Scientist: The target is a DUF4406 domain-containing protein from Bacteroidales, with this sequence: MKRAYISIPISGEDYNSQRDHATAIASKLKKQGYDVVTPFDIVKSVTTPYNEAMGKCVAGLLECEMIYLCKGWRNSKGCSAELQVALVYGLEVMIE

The starting design is a 63-residue minibinder: NHIFLSKVLQEFGKYVRAGDDAKMKGVLQFAKEQKPIRAKTKDDIQMFDEFIRFMEVMIKQMQ

Computed backbone of the complex, before any changes:
Amino acid sequence: MKRAYISIPISGEDYNSQRDHATAIASKLKKQGYDVVTPFDIVKSVTTPYNEAMGKCVAGLLECEMIYLCKGWRNSKGCSAELQVALVYGLEVMIE
Amino acid sequence: NHIFLSKVLQEFGKYVRAGDDAKMKGVLQFAKEQKPIRAKTKDDIQMFDEFIRFMEVMIKQMQ
């Protein structure tokens, strides 16, 4: 079973809206046979410092075979960095 | 165009891993040439521009 990482903007966005969006995508990908990891699974506290949260999410991304790139990623430093990591490490890319 | 751009990015990533600047620039140029042929909607145009800019930045960072 392939593992997919959901790359979704969180900083500067409505937290609950982005969590709900990631949950909906995860549900779709699970029905397609993916094991799914979201930033919300990896970092559970909204008070986690950004650099720590980012490091944990990159570690989780590197355990995956595919990155699912959500709309809005271009204006997100986190999503842009995750895509660069994915390309360097040869992950499959899926675009929302 | 989502599938096309996913394949463009995977090809770009291959050359990133190889450290092949010339081929990275080739993929960027190919995407620029394909944009007016393939990008029919405002959403398509924005998507092409986002990934073209991404590749431009990544090439600059590797210089």

All the structures and binding effects we discuss are predicted by computation, not measured in a laboratory.

What does the replacement Q61→F do, near the end of the binder's third helix?

Colleague: That variant is expected to be a weaker binder than the starting design. Glutamine only grazes the target's Q84, and with phenylalanine there is no reliable model of the complex. A large nonpolar ring may be a poor neighbour for that polar amide, but this is an inference.

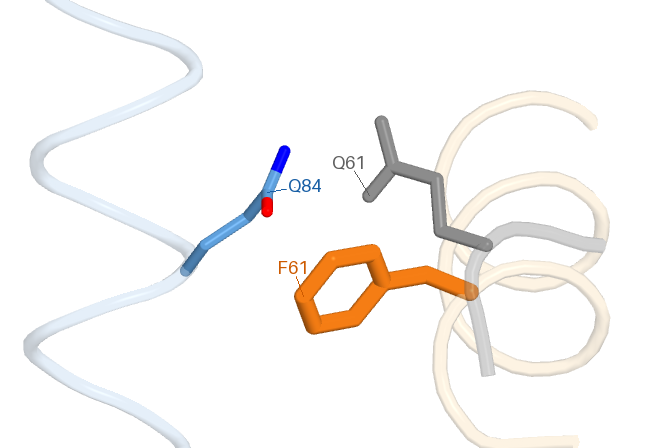
Q61→F near the target's Q84, with the old side chain in gray, the new one in orange and target residues in blue. Throughout, dashed lines are the polar contacts of just the one model drawn; the discussion ignores those that don't recur across predictions.

Scientist: How about F54→L, in the same helix?

Colleague: It gives a predicted loss. The binder's F54 lies against the target's W73, L83, Q84 and L87, a largely hydrophobic patch of helical surface. The leucine variant cannot be placed with confidence, so its contacts are unknown. Leucine is also hydrophobic, but it probably covers the patch less fully than a broad aromatic ring.

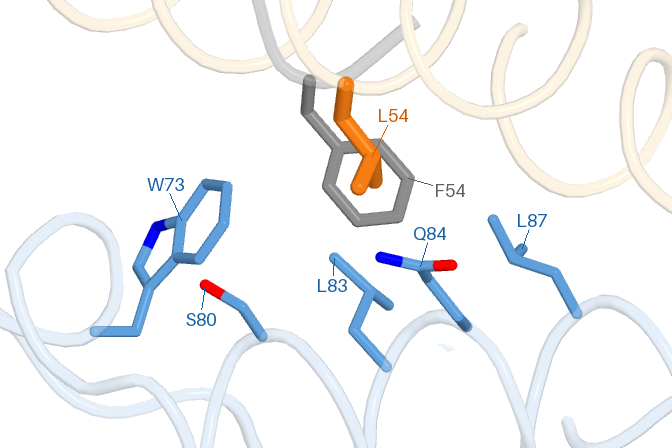
F54→L among the target's W73, S80, L83, Q84 and L87.

Scientist: And E50→F, one turn earlier?

Colleague: We expect a weaker binder. Glutamate rests against the target's R74, where its negative charge suits the positive arginine. Phenylalanine removes that charge and adds bulk, either of which could matter, but the variant's position on the target is too uncertain to tell.

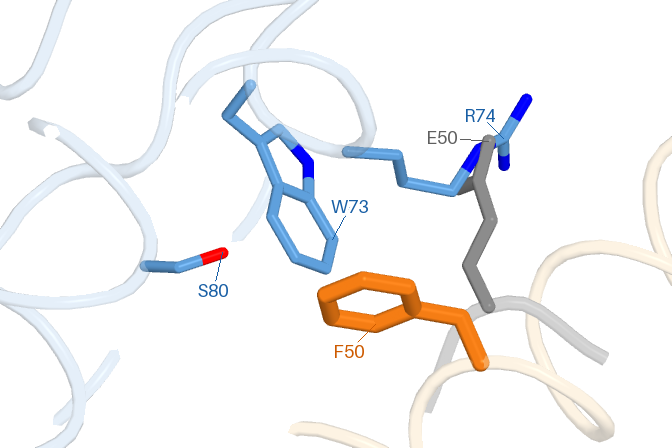
E50→F beside the target's W73, R74 and S80.

Scientist: What happens next door, with F51→R?

Colleague: The predicted loss is large, and the starting design remains the running best. The binder's F51 touches the target's L69, W73 and I95, all hydrophobic. No dependable binding arrangement emerges for arginine. A likely reason is the cost of taking a charged group out of water and putting it among nonpolar side chains.

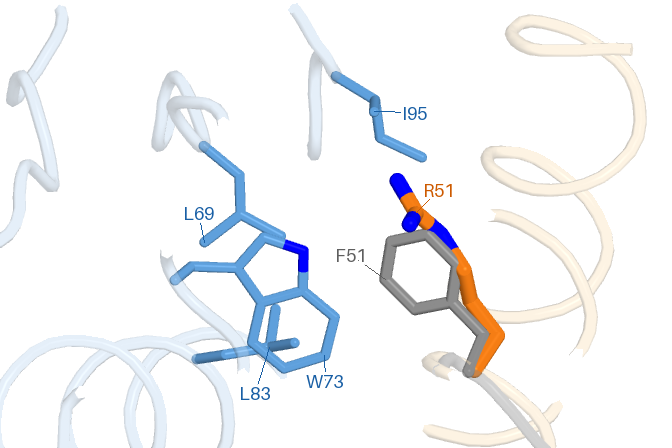
F51→R laid onto the earlier design's pose, with the target's L69, W73, L83 and I95.

Scientist: In the binder's first helix, what does Q10→N do?

Colleague: This variant is expected to be a stronger binder and becomes the running best. Glutamine only brushes the target's E92 and V93, whereas asparagine, one methylene shorter, hydrogen bonds to the backbone of V93 in a target strand. The shorter reach seems to put the amide where the strand can use it.

Other contacts shift too. The binder's S6 moves its backbone hydrogen bond from the target's V93 to I95, binder V16 meets target V88, and binder L9 leaves target L87. The gain may reflect this whole adjustment.

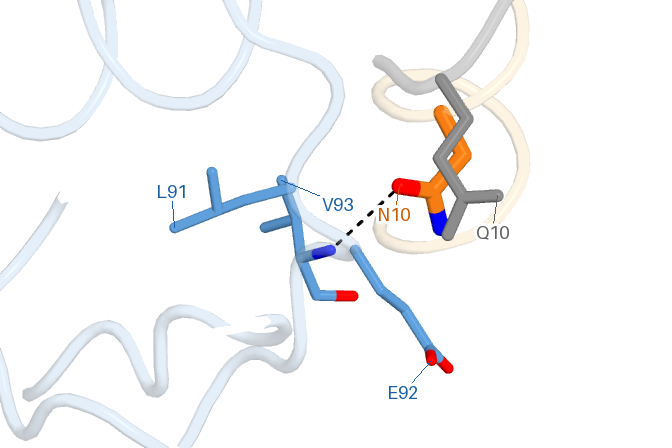
Q10→N alongside the target's L91, E92 and V93.

Scientist: With N10 in place, what about R53→D in the third helix?

Colleague: That brings a predicted gain, and it is carried forward. The binder's R53 sits close to the target's R74, putting like charges together. Aspartate forms a salt bridge with that same arginine, so turning a repulsion into an attraction is the likely explanation.

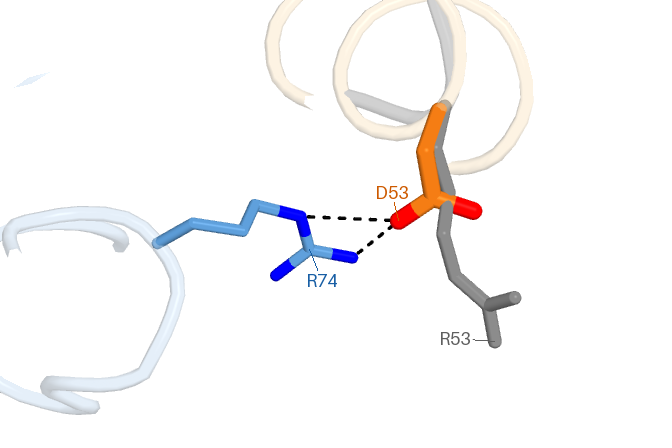
R53→D opposite the target's R74.

Scientist: How does R17→P fare, in the first helix?

Colleague: It is expected to be a much weaker binder. The binder's R17 hydrogen bonds to the backbone of the target's L87 and lies against V88 and G90, where a target helix gives way to a loop. Proline scarcely reaches these residues, cannot donate that bond and may also distort the binder's helix. New contacts from binder S6, N10 and V16 to target I95, V93 and L87, respectively, do not appear to compensate.

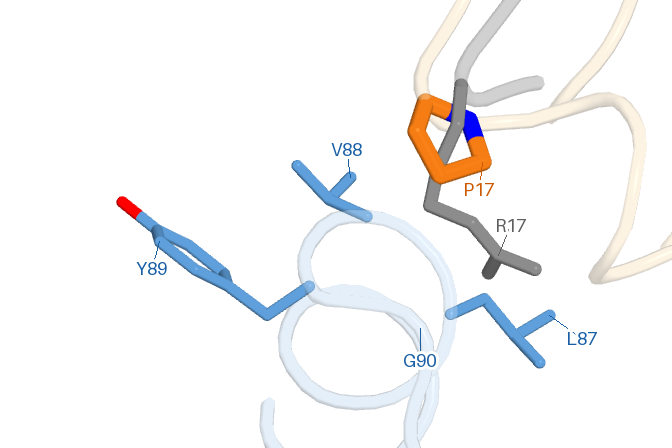
R17→P with the target's L87, V88, Y89 and G90.

Scientist: Back at binder position 51, what does F51→V do?

Colleague: It gives a large predicted gain and joins N10 and D53 in the running best. Where phenylalanine presses against the target's L69, W73 and I95, valine only skims W73 and I95, so the local contacts alone do not explain the result.

Elsewhere, binder L9 gains contact with target I95 and binder N10 settles against target V93, while binder H2 loses a hydrogen bond to the backbone of target E96. Perhaps a smaller side chain lets the first helix sit better along the strand. Unlike arginine, valine also keeps this spot nonpolar.

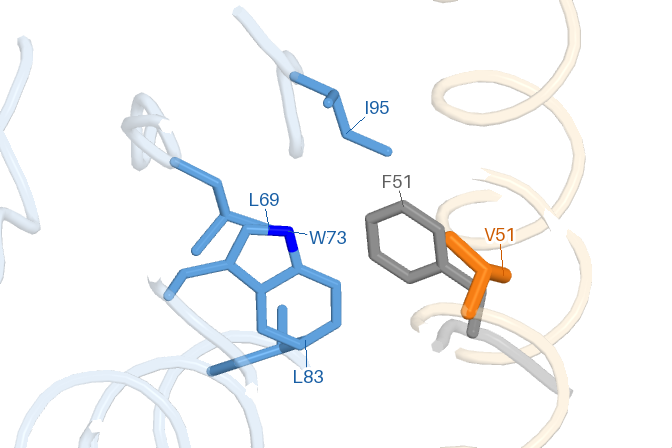
F51→V near the target's L69, W73, L83 and I95.

Scientist: What about E50→D on that background?

Colleague: Predicted binding is essentially unchanged, so E50 stays. Both acids lie against the target's W73 and R74. Taken with the earlier phenylalanine variant, this suggests that acidic character matters more here than exact length.

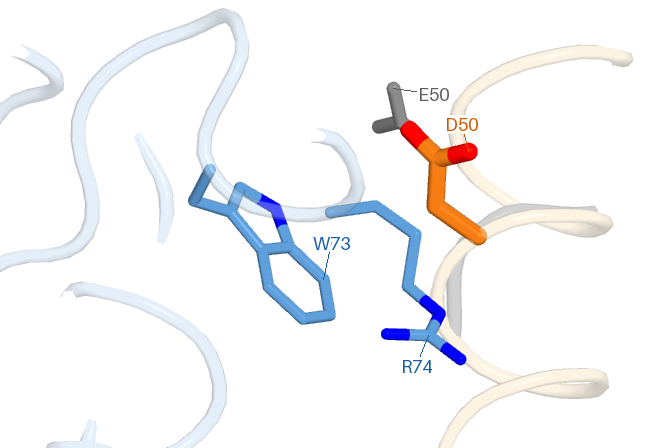
E50→D next to the target's W73 and R74.

Scientist: What if binder position 10 gets shorter still, with N10→S?

Colleague: The result is a predicted loss. Asparagine both rests against the target's V93 and hydrogen bonds to its backbone, while serine hardly touches it. Binder L9 picks up target L83, but serine seems too short to maintain the link to the strand.

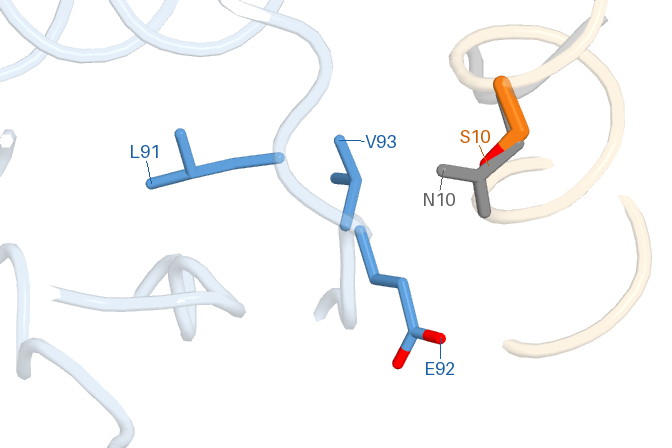
N10→S beside the target's L91, E92 and V93.

Scientist: And a large side chain there, N10→W?

Colleague: That is also expected to be a weaker binder. Tryptophan leans on the target's E92 and gives up the hydrogen bond and contact with V93, although binder L9 again reaches target L83. With glutamine, serine and tryptophan all behind asparagine, the position appears to need a polar group at a particular distance from the helix.

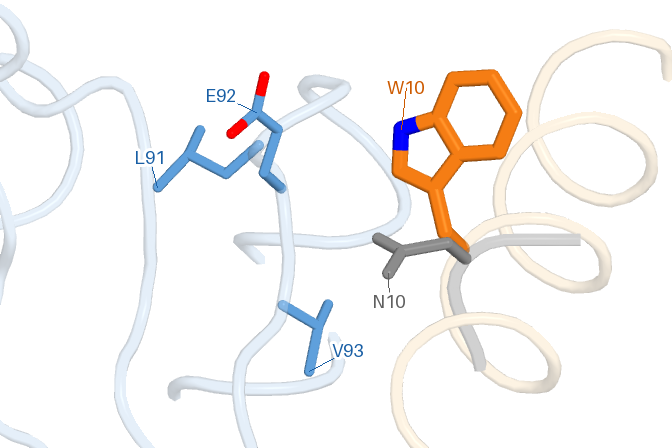
N10→W with the target's L91, E92 and V93.

Scientist: Near the binder's amino terminus, what does H2→L do?

Colleague: It leads to a predicted loss. Histidine touches the target's last residue, E96. Leucine touches both I95 and E96, and binder V16 gains contact with target V88, so the contacts offer no clear explanation. A polar side chain may simply be more comfortable beside this charged end of the target.

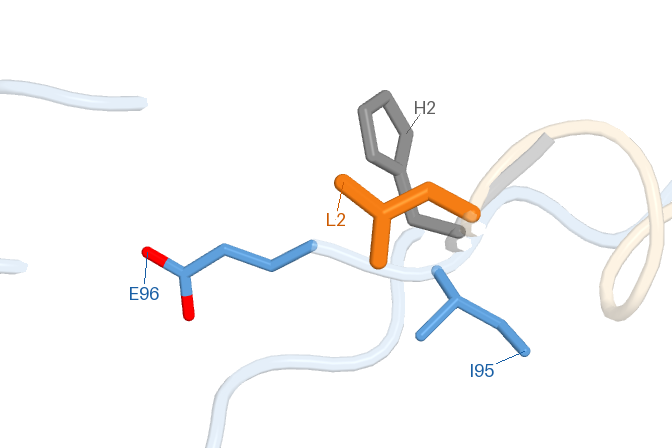
H2→L near the target's I95 and E96.

Scientist: How does R17→Y compare with the running best?

Colleague: We expect a far weaker binder. Tyrosine lies against the target's Y89 and G90, but lacks arginine's hydrogen bond to the L87 backbone and its contact with V88. Binder V16 gains target L87 and V88, and binder M58 also meets L87, while binder E50 loses target W73. As with proline, contacts gained elsewhere seem unable to replace what the long, flexible arginine does at the end of the target helix.

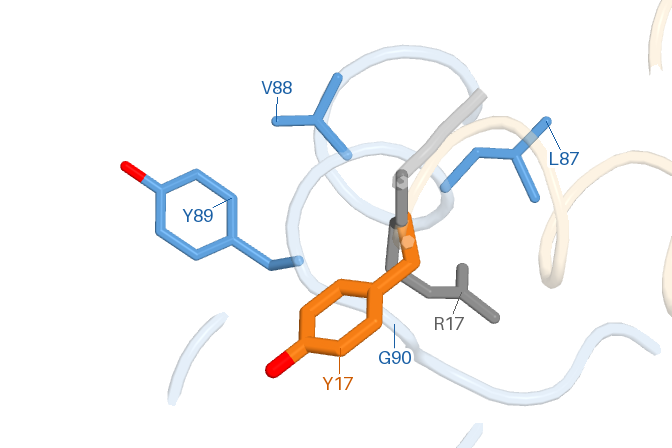
R17→Y among the target's L87, V88, Y89 and G90.

Scientist: What about S6→T, in the first helix?

Colleague: There is a predicted loss. Serine hydrogen bonds to the backbone of the target's I95, whereas threonine makes only glancing contact with V93, M94 and I95. Binder V16 gains target V88, and binder E50 loses target W73. Threonine still has a hydroxyl, but its extra methyl may keep that group from lining up with the strand.

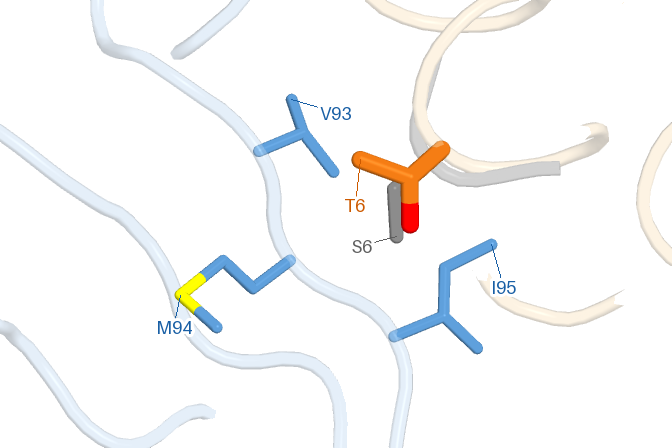
S6→T alongside the target's V93, M94 and I95.

Scientist: Returning to binder position 2, what does H2→S do?

Colleague: It is expected to bind about as well, and the running best keeps H2. Serine trades histidine's contact with the target's E96 for one with I95. Histidine itself therefore seems dispensable, and the contrast with leucine fits a preference for a polar residue.

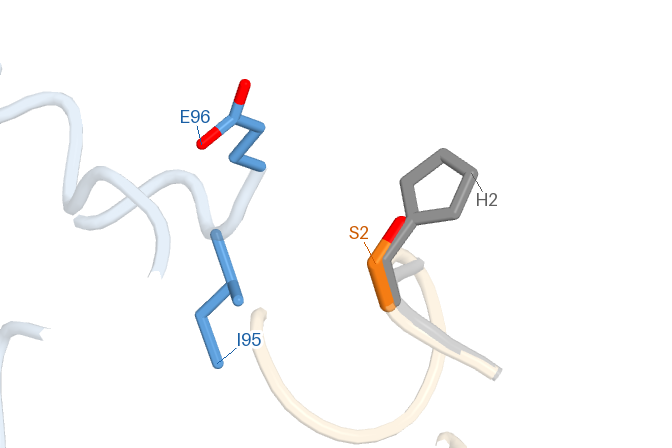
H2→S beside the target's I95 and E96.

Scientist: And M58→Q, in the third helix?

Colleague: That variant is expected to be a weaker binder. Methionine rests against the target's Q84. Glutamine keeps the contact and adds a hydrogen bond, but the binder's Q61 loses the one it makes to Q84 in the running best. The replacement may merely exchange one bond for another while giving up methionine's nonpolar surface.

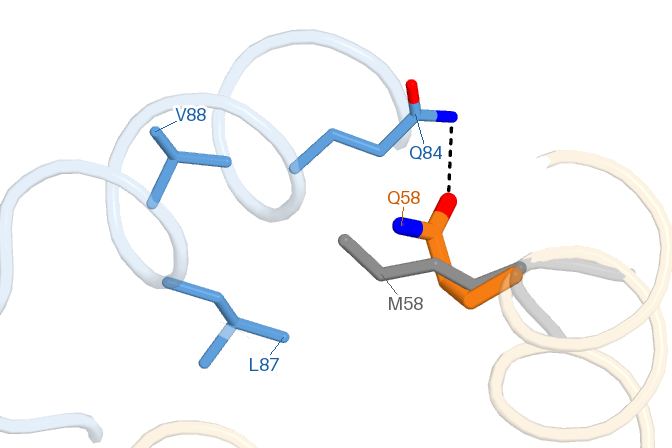
M58→Q near the target's Q84, L87 and V88.

Scientist: What happens with S6→W?

Colleague: It produces a large predicted loss. Tryptophan, like serine, hydrogen bonds to the backbone of the target's I95, and it also lies against M94 and I95. Binder V16 gains target V88, but binder N10 loses its close fit against target V93. The bulky ring may disturb how the helix meets the strand, which would agree with the threonine variant in suggesting that space is tight.

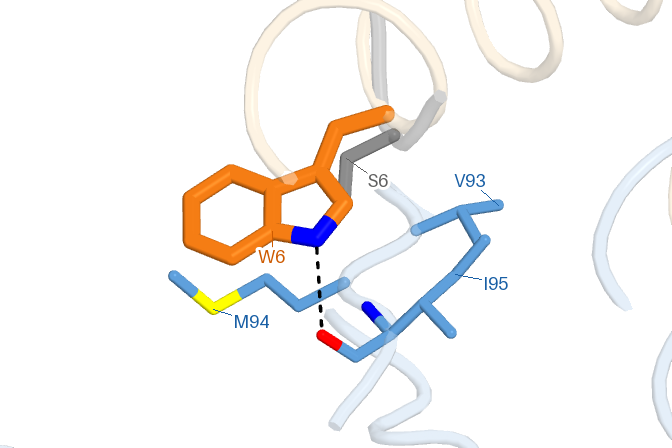
S6→W with the target's V93, M94 and I95.

Scientist: What does R17→A do?

Colleague: We expect a weaker binder, so R17 stays. Alanine loses the hydrogen bond to the target's L87 backbone and the contact with G90, and only grazes L87 and V88, though binder V16 gains contact with V88. The loss is smaller than with proline or tyrosine, possibly because alanine suits a helix and adds no awkward bulk.

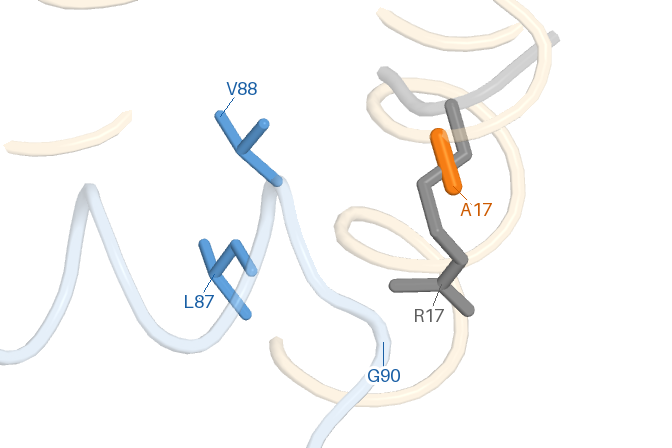
R17→A beside the target's L87, V88 and G90.

Scientist: Which design comes out best overall?

Colleague: The one carrying Q10→N + F51→V + R53→D. It is expected to be a much stronger binder than the starting design, and its interface is modelled with confidence. Its sequence is: NHIFLSKVLNEFGKYVRAGDDAKMKGVLQFAKEQKPIRAKTKDDIQMFDEVIDFMEVMIKQMQ

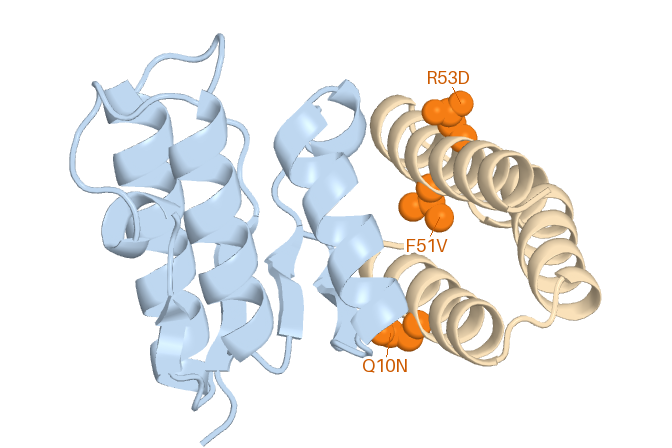
The whole final complex, with the target in pale blue, the binder in pale orange and the side chains that differ from the start as orange spheres.

Scientist: So what does this target want from a binder?

Colleague: From the binder's first helix, the predictions favor side chains sized to hydrogen bond with the target's backbone: a small serine at 6 for I95, asparagine at 10 for V93, and a long arginine at 17 for L87. Binder L9 and F12 add nonpolar contact, the former with target V93 and I95 and the latter with L87, though no variant tests them.

From the third helix, they favor an aromatic ring at 54 on the target's patch around W73, L83 and L87, with a small hydrophobic residue at 51. Acids at binder positions 50 and 53 suit the target's R74, while methionine at 58 and glutamine at 61 suit its Q84.

They disfavor positive charge at binder positions 51 and 53, added bulk at 6 and 10, and proline, tyrosine or alanine at 17. The hydrophobic replacements at 2, 50 and 61 are predicted losses too. Overall, the predictions favor matching each side chain's size and charge to its site over simply adding contacts.